Our target was uS10, a protein of the small ribosomal subunit. The site was a surface where a helix lies beside several strands, mixing hydrophobic side chains with charged ones, and the binder was an antibody Fv.

The target sequence: MAFKDTGKAPVEPEVAIHRIRITLTSRNVKSLEKVCADLIRGAKEKNLKVKGPVRMPTKTLRITTRKTPCGEGSKTWDRFQMRIHKRLIDLHSPSEIVKQITSISIEPGVEVEVTIADA

The starting design: VH: QVQLVQSGGGVVQPRRSLRLSCAASGFDIDKYRMHWVRQAPGKGLEWVAVIKPLGDTTYYADSVKGRFTVSRDNSKNTLYLQMNSLRAEDTSVYYCARISTPGGYSPGSQPALDTWGQGTLVTVSS VL: QPVLTQPPSASGSPGQRVTISCSGSSSNIGLYGVNWYQQLPGTAPKLLIYSNNKRASGVPDRFSGSKSGTSASLAISGLQSEDEAVYYCAARDLRRAGGWVFGGGTKLTVL

A model of the two together, with the target as the first chain:
């Protein structure tokens, strides 16, 4: 039985360095700044080169909700403006170190996305 | 009971448009990332799109970028997928799915697609 | 081509143990771990295993998962006829912002 499709799988060093971008968003600037500071401190403690936090333009959303929780009878709607604040943190790191840095407690309401930065 | 109920599928000609709906009950979709995943007949699962809880950010698979738009309507607790410029290779069962916990994709969050809609067939043929 | 590699099929007799493998990379399984989904014929996928080895609500304890490095395994012990399905591994991936990557699926036949 001849060998099939083995050796074709990508083989990367276990300690591969990635250019990592951490994107943080929140409605609460205070929580956002705290989480950013915590992540940067953790990265510096791991001797990583860190860029950021970079403040991105605040996005304003218009949210339509019902004025009452009932779903029946009179249908009335509220509209709210909501600001979404955004920060970027860039670093060069092995994936295991990213796990350690992002294991901190993230406050509720702060959304974190970890991606490969730059193609 | 957490549930996703889908509608809006059908047979369409190439280069036409179709909008899929995914109505949620038992939870508020504005708390969760919502995903679309498709499956061509006899094939495996292919991720299509995601929208963040507040609708501020969307991501798409390369195969649909520029043609598909994911959106949400908080007043109807409903997720949508607008599919434009449809091609034969877009023929699939389309599933909506909810991420298991609020928040983003980080190594510390460990979410999963824990709730799936029943699927909606879209057939693109001349 | 699926990003995660699974065998296309597997089989076993009732009562036996079957394992299904899933091979990934440091940018997906290695970093984020793995989830497993079961798809019965004609139905939507259902979450079986999340966080490598944790069973979703309602999943019998004869289903188990494990991860080693960039590879993962789903084990089914005490195989039953209702386990006949397609099984998918899935993970997040650094190269797919916001998205999921899936294995090609393993069709399990109960003999």
């Amino acid at each position: 039985m001849a060998f099939k499709d083995t050796g074709k799988a990508p083989v990367e060093p276990e300690v591969a360095i990635h250019r990592i971008r951490i994107t943080l968003t929140s409605r609460n600037v205070k929580s956002l700044e705290k989480v950013c500071a915590d992540l940067i401190r953790g990265a510096k403690e791991k001797n990583l080169k860190v860029k950021g936090p970079v403040r991105m333009p605040t996005k304003t959303l218009r949210i339509t909700t019902r004025k009452t929780p009932c779903g029946e009878g009179s249908k009335t709607w509220d509209r709210f403006q909501m600001r979404i604040h955004k920060r970027l943190i860039d670093l060069h790191s092995p994936s295991e170190i990213v796990k350690q840095i992002t294991s901190i407690s993230i406050e509720p309401g702060v959304e974190v996305e970890v991606t490969i930065a730059d193609a | 009971q957490v549930q996703l109920v889908q509608s809006g599928g059908g047979v369409v000609q190439p280069r036409r448009s179709l909008r899929l709906s995914c109505a949620a009950s038992g939870f508020d979709i504005d708390k969760y990332r919502m995903h679309w995943v498709r499956q061509a007949p006899g094939k495996g699962l292919e991720w299509v799109a995601v929208i963040k809880p507040l609708g501020d950010t969307t991501y798409y698979a390369d195969s649909v970028k520029g043609r598909f738009t994911v959106s949400r309507d908080n007043s109807k607790n409903t997720l949508y997928l607008q599919m434009n410029s449809l091609r034969a290779e877009d023929t699939s069962v389309y599933y909506c799915a909810r991420i298991s916990t609020p928040g983003g994709y980080s190594p510390g969050s460990q979410p999963a697609l824990d709730t799936w809609g029943q699927g909606t067939l879209v057939t693109v043929s001349s | 081509q699926p990003v995660l590699t699974q065998p296309p099929s597997a089989s076993g007799s009732p009562g036996q143990r079957v394992t299904i493998s899933c091979s990934g990379s440091s940018s997906n399984i290695g970093l984020y771990g793995v989830n497993w989904y079961q798809q019965l014929p004609g139905t939507a996928p259902k979450l079986l295993i999340y966080s490598n080895n944790k069973r979703a609500s309602g999943v019998p304890d004869r289903f188990s998962g494990s991860k080693s490095g960039t590879s993962a395994s789903l084990a089914i012990s005490g195989l039953q006829s209702e386990d006949e399905a397609v099984y998918y591994c899935a993970a997040r991936d650094l190269r797919r912002a916001g998205g999921w990557v899936f294995g090609g699926g393993t069709k399990l036949t109960v003999l």

Residues are numbered sequentially along each chain, not by an antibody scheme. Binder residues carry VH or VL, and all others belong to the target. Every structure and binding effect you will meet here was computed, not measured.

## VL Ala97Pro

With VL Ala97Pro in place, the binder was predicted to hold the target about as before. In CDR-L3, the alanine had only grazed Glu113 and Thr115. Proline rested against Thr115, but VH Pro107 lost its contact with Lys99. The starting design remained our baseline, the best so far.

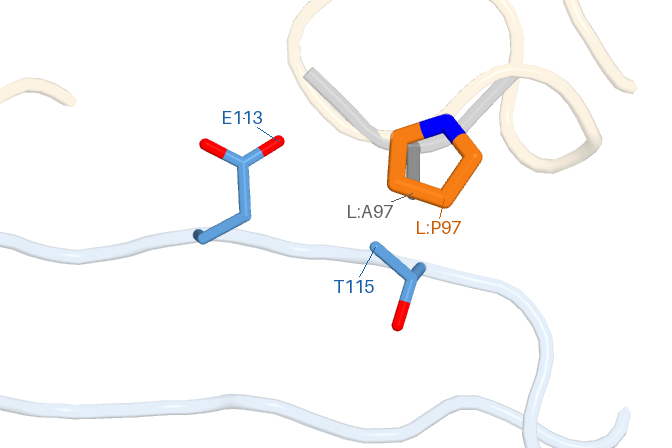
VL Ala97Pro beside Glu113 and Thr115, with the old side chain in gray, the new one in orange and target residues in blue. Dashes in these pictures mark polar contacts in a single prediction; the discussion ignores those that don't recur across predictions.

## VL Ala97Gly

VL Ala97Gly underperformed the baseline in the predictions and was dropped. No reliable pose emerged, so there were no new contacts to compare. Since alanine and proline both served here, glycine may have left the loop too flexible.

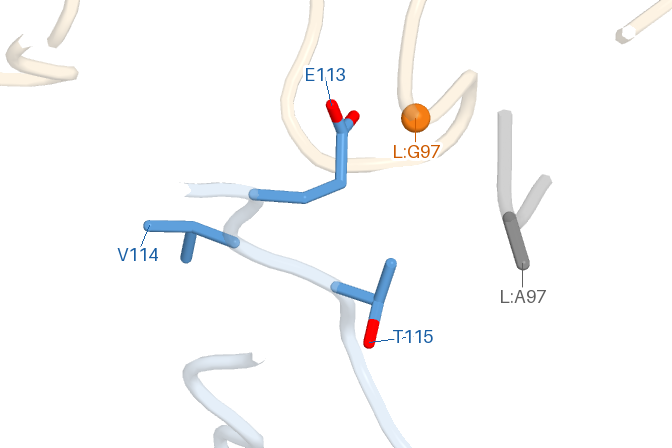
VL Ala97Gly near Glu113, Val114 and Thr115.

## VL Leu31Phe

The thing to know about VL Leu31Phe is that it greatly strengthened the modelled interaction. The CDR-L1 leucine had lain against Ser95 and Lys99 on the helix. Phenylalanine kept both and reached Val98 and the strand residue Val114, so its broad ring plausibly filled a hydrophobic space between helix and strand. The gain came even though VH Pro107 let go of Lys99, and VL Leu94 of Ile20 and Thr115. This variant became the baseline.

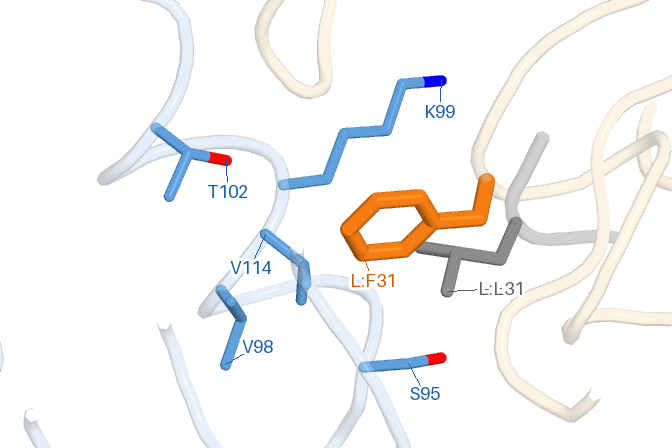
VL Leu31Phe among Ser95, Val98, Lys99, Thr102 and Val114.

## VH Asp56Glu

After VH Asp56Glu, the complex was expected to hold together much as before. Both acids at this CDR-H2 position packed against Ile84 and made a backbone hydrogen bond with Lys59. The extra methylene found no new partner, and the aspartate stayed.

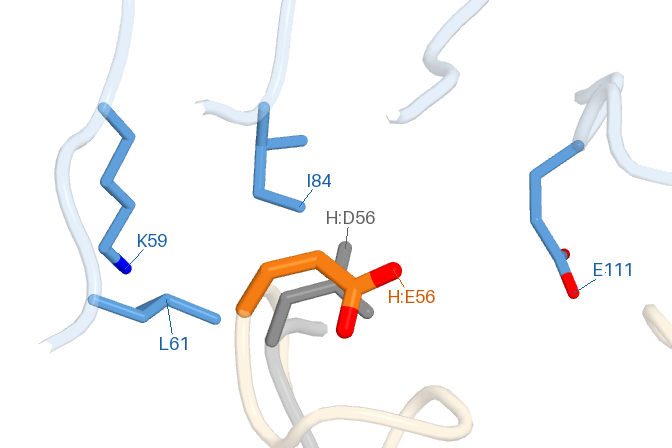
VH Asp56Glu with Lys59, Leu61, Ile84 and Glu111.

## VH Ser106Gly

VH Ser106Gly was classed as preserving predicted affinity. This CDR-H3 serine had touched Val112 in the starting design, but it had no lasting contact in the current baseline, and neither did glycine. There was apparently little to lose, and the baseline stood.

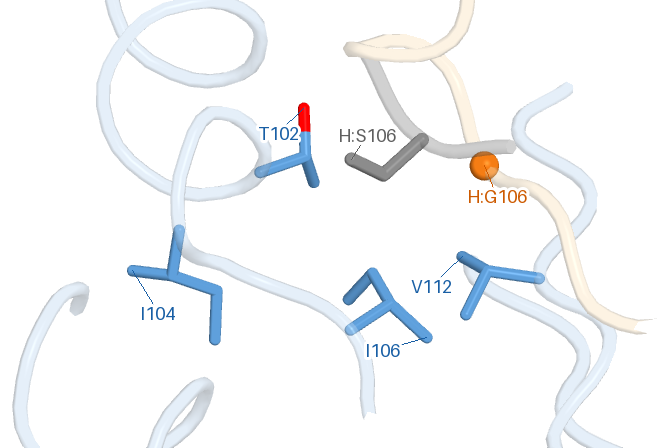
VH Ser106Gly near Thr102, Ile104, Ile106 and Val112.

## VL Arg95Met

Set against the baseline, VL Arg95Met fell short in computed binding. The CDR-L3 arginine had packed against Ile116. Methionine did too, and added Ala119, so the contacts alone did not explain the loss. Perhaps the positive charge mattered, with the acidic Asp118 close by. Arginine was retained.

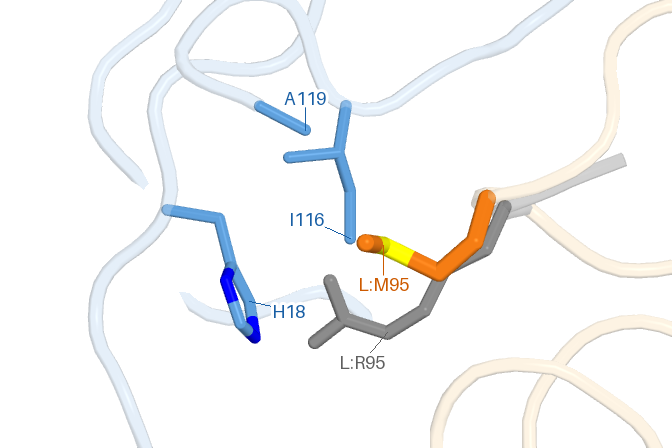
VL Arg95Met with His18, Ile116 and Ala119.

## VL Leu94Ile

Once VL Leu94Ile was introduced, the binder was predicted to grip more loosely. Both isomers at this CDR-L3 position touched Val114 and Ile116, and both made a main-chain hydrogen bond to the backbone of Ile116. With the same partners, the cause was unclear, though isoleucine's branch next to the backbone may have fitted less comfortably. Leucine stayed.

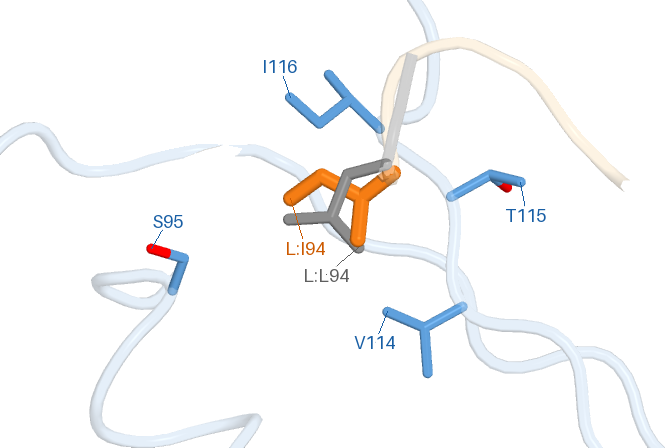
VL Leu94Ile beside Ser95, Val114, Thr115 and Ile116.

## VL Leu94Tyr

On assessment, VL Leu94Tyr trailed the baseline badly in predicted binding and was set aside. Tyrosine touched Ser95 and Ile116, but gave up leucine's contact with Val114 and the backbone bond to Ile116. VL Tyr32 also lost its hydrogen bond to the Val114 backbone. The ring was probably too bulky to let the loop sit snugly along the strand.

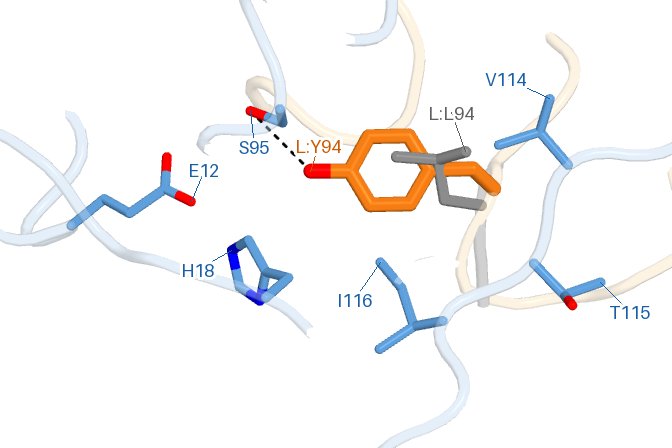
VL Leu94Tyr with Glu12, His18, Ser95, Val114, Thr115 and Ile116.

## VL Phe31Lys

What stood out about VL Phe31Lys was how sharply it weakened the modelled interaction. Phenylalanine had spanned Ser95, Val98, Lys99 and Val114, whereas the lysine variant could not be placed with confidence. A positive charge would be a poor match for two valines and another lysine, which may account for the result. We kept the ring.

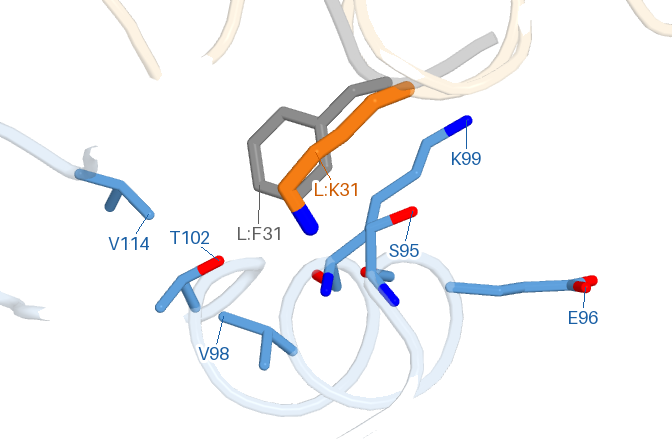
VL Phe31Lys, laid onto the earlier design's pose, with Ser95, Glu96, Val98, Lys99, Thr102 and Val114.

## VH Gly104His

VH Gly104His left the predicted strength of the complex about where it was. In CDR-H3, glycine had just brushed Glu111, while histidine leaned on Ile106 and Val110. So there was room for a side chain, but filling it brought no clear benefit, and the change was not carried forward.

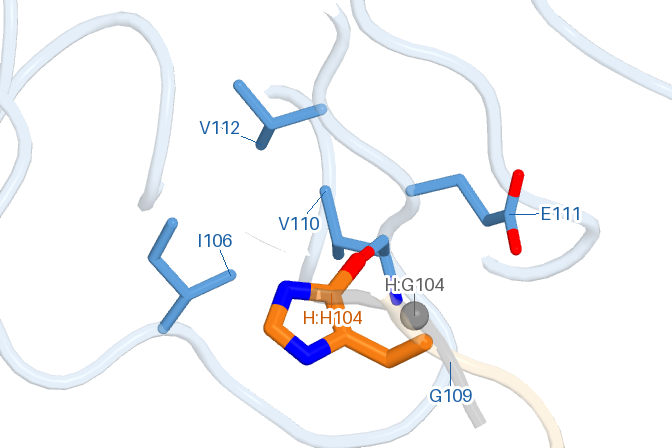
VH Gly104His near Ile106, Gly109, Val110, Glu111 and Val112.

## VH Lys52Phe

VH Lys52Phe came out as enhancing predicted affinity. The CDR-H2 lysine had hydrogen-bonded to Thr25 and packed against Glu111, yet phenylalanine made only glancing contact with Glu111 and Glu113.

Now look at the neighbours. VH Arg33 gained a hydrogen bond to the Val112 backbone, and VH Leu54 picked up Ser26 while losing Met82. Farther off, VL Gly30 lost a backbone hydrogen bond with Lys99. The benefit may therefore have been indirect, with the ring helping nearby residues settle onto the strands. This became the new baseline, carrying VL Leu31Phe + VH Lys52Phe.

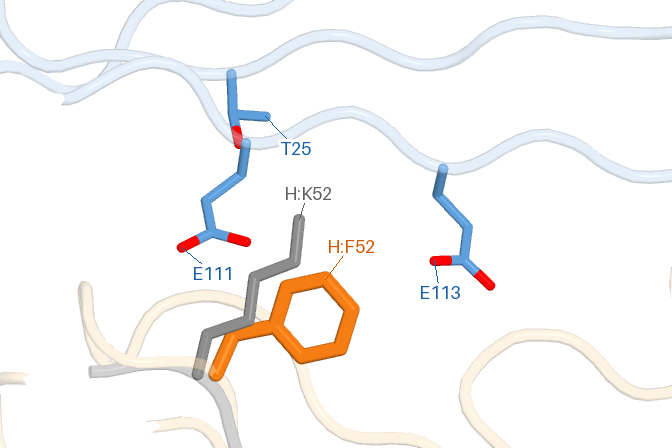
VH Lys52Phe with Thr25, Glu111 and Glu113.

## VL Ala97Pro on the current baseline

In this new setting, VL Ala97Pro matched the baseline in computed binding. Proline again turned alanine's faint touch on Glu113 and Thr115 into packing against Thr115. That small contact seemed to add little in either background, and alanine remained.

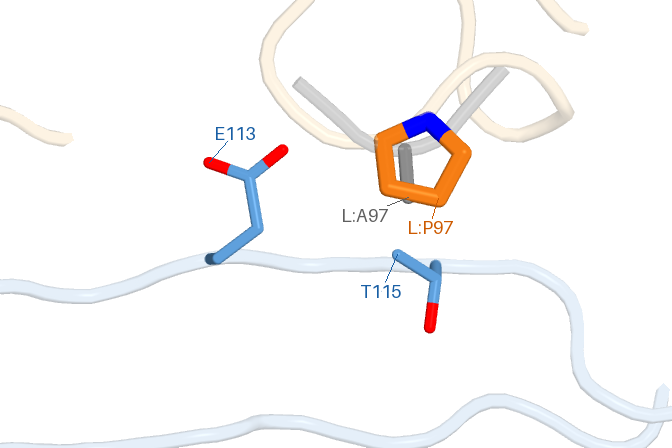
VL Ala97Pro next to Glu113 and Thr115.

## VL Gly99Met

With VL Gly99Met, the binder was expected to hold the target far more loosely. Neither residue made a steady contact from this CDR-L3 position, and the only difference was that VL Ala97 now packed against Glu113. The contacts offered no explanation. The loop may need glycine's backbone freedom, or lack room for a side chain, and the glycine was kept.

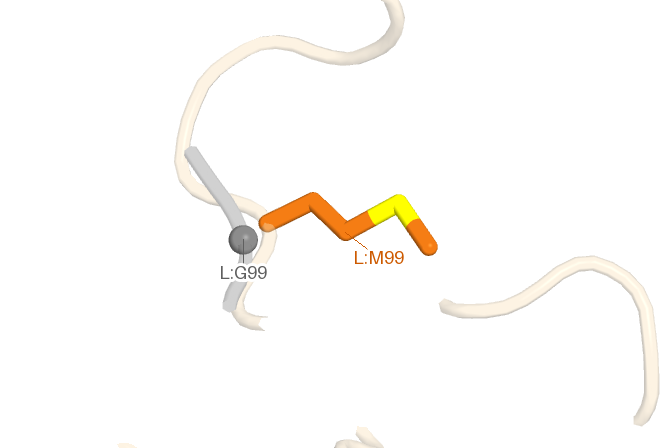
VL Gly99Met, with no target residue close enough to be drawn.

## VH Gly108Pro

When assessed, VH Gly108Pro performed like the baseline in the predictions. The CDR-H3 glycine had no stable partner, whereas proline met Lys99 and Ser103. VH Ser106 also gained a hydrogen bond to the Thr102 backbone, and VL Gly30 recovered its bond with Lys99. More contacts did not mean tighter predicted binding, so the baseline was unchanged.

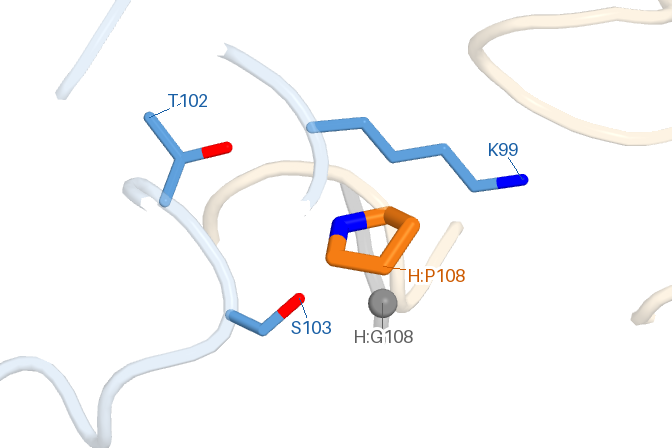
VH Gly108Pro beside Lys99, Thr102 and Ser103.

## VH Ser109Leu

The point about VH Ser109Leu is that it left the modelled interaction essentially alone. Neither serine nor leucine engaged the target consistently from this part of CDR-H3. The added hydrophobic surface presumably had nothing to lie against, and serine stayed.

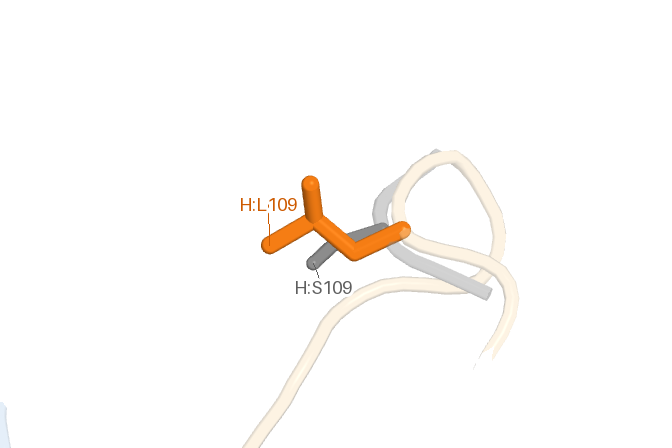
VH Ser109Leu, with no target residue near enough to show.

## VL Leu94His

Owing to VL Leu94His, the predicted complex weakened greatly. Histidine still touched Ile116, but lost the backbone bond to it and the contact with Val114, and the pose shifted. VL Phe31 now reached Ile20 and Ile116. Meanwhile VH Leu54 left Ser26, VH Pro107 left Thr102, and VH Gly104 lost a backbone hydrogen bond with Glu111. Leucine's particular shape seemed to help seat the whole Fv, and it was retained.

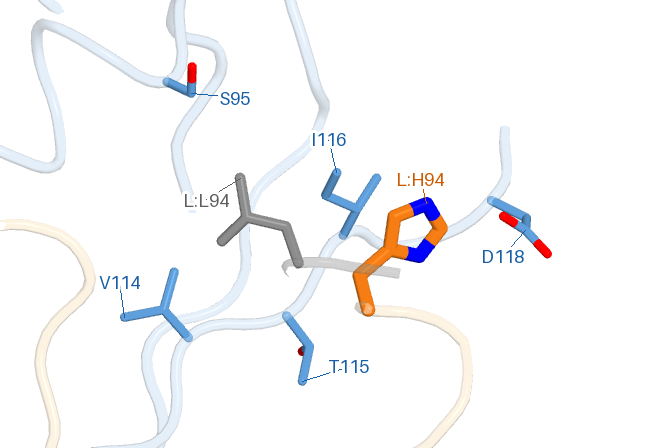
VL Leu94His with Ser95, Val114, Thr115, Ile116 and Asp118.

## What the target asked for

The best design overall was VL Leu31Phe + VH Lys52Phe. It was predicted to bind far better than the start, with moderate confidence in its modelled interface.

The final sequence: VH: QVQLVQSGGGVVQPRRSLRLSCAASGFDIDKYRMHWVRQAPGKGLEWVAVIFPLGDTTYYADSVKGRFTVSRDNSKNTLYLQMNSLRAEDTSVYYCARISTPGGYSPGSQPALDTWGQGTLVTVSS VL: QPVLTQPPSASGSPGQRVTISCSGSSSNIGFYGVNWYQQLPGTAPKLLIYSNNKRASGVPDRFSGSKSGTSASLAISGLQSEDEAVYYCAARDLRRAGGWVFGGGTKLTVL

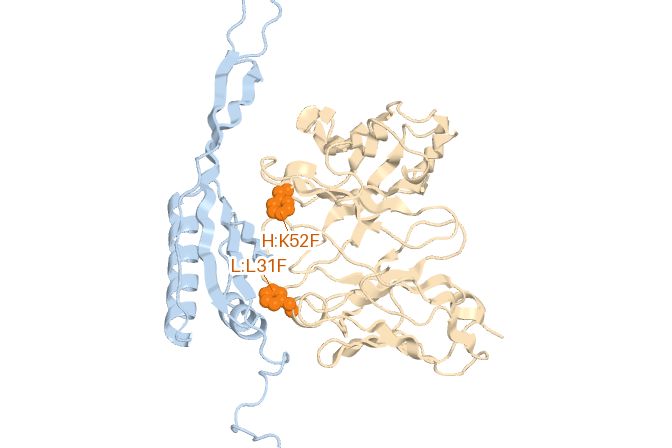
The whole final complex, with the target in pale blue, the binder in pale orange and the side chains that differ from the start as orange spheres.

So what should you take away? Above all, the predictions favored a hydrophobic ring at VL position 31, against Val98, Lys99 and Val114. Next to it they favored leucine at VL position 94, lying on Val114 and Ile116 and pairing backbones with the latter. They also preferred phenylalanine to lysine at VH position 52, possibly for its effect on its neighbours.

The target's acidic residues were met by arginines. In the final model, VH Arg33 formed salt bridges with Glu111 and Glu113, VL Arg92 with Glu113, and VL Arg95 with Asp118. Only the last of these arginines was varied, and it did better than methionine. The hydrogen bond from VL Tyr32 to the Val114 backbone and the packing of VH Leu54 around Arg27 also held the modelled interface, though neither residue was changed.

The substitutions at VH positions 56, 104, 106, 108 and 109 were tolerated without clear gain. The predictions argued against lysine at VL position 31, against even a near relative of leucine at VL position 94, and against disturbing CDR-L3 with glycine at position 97 or methionine at position 99.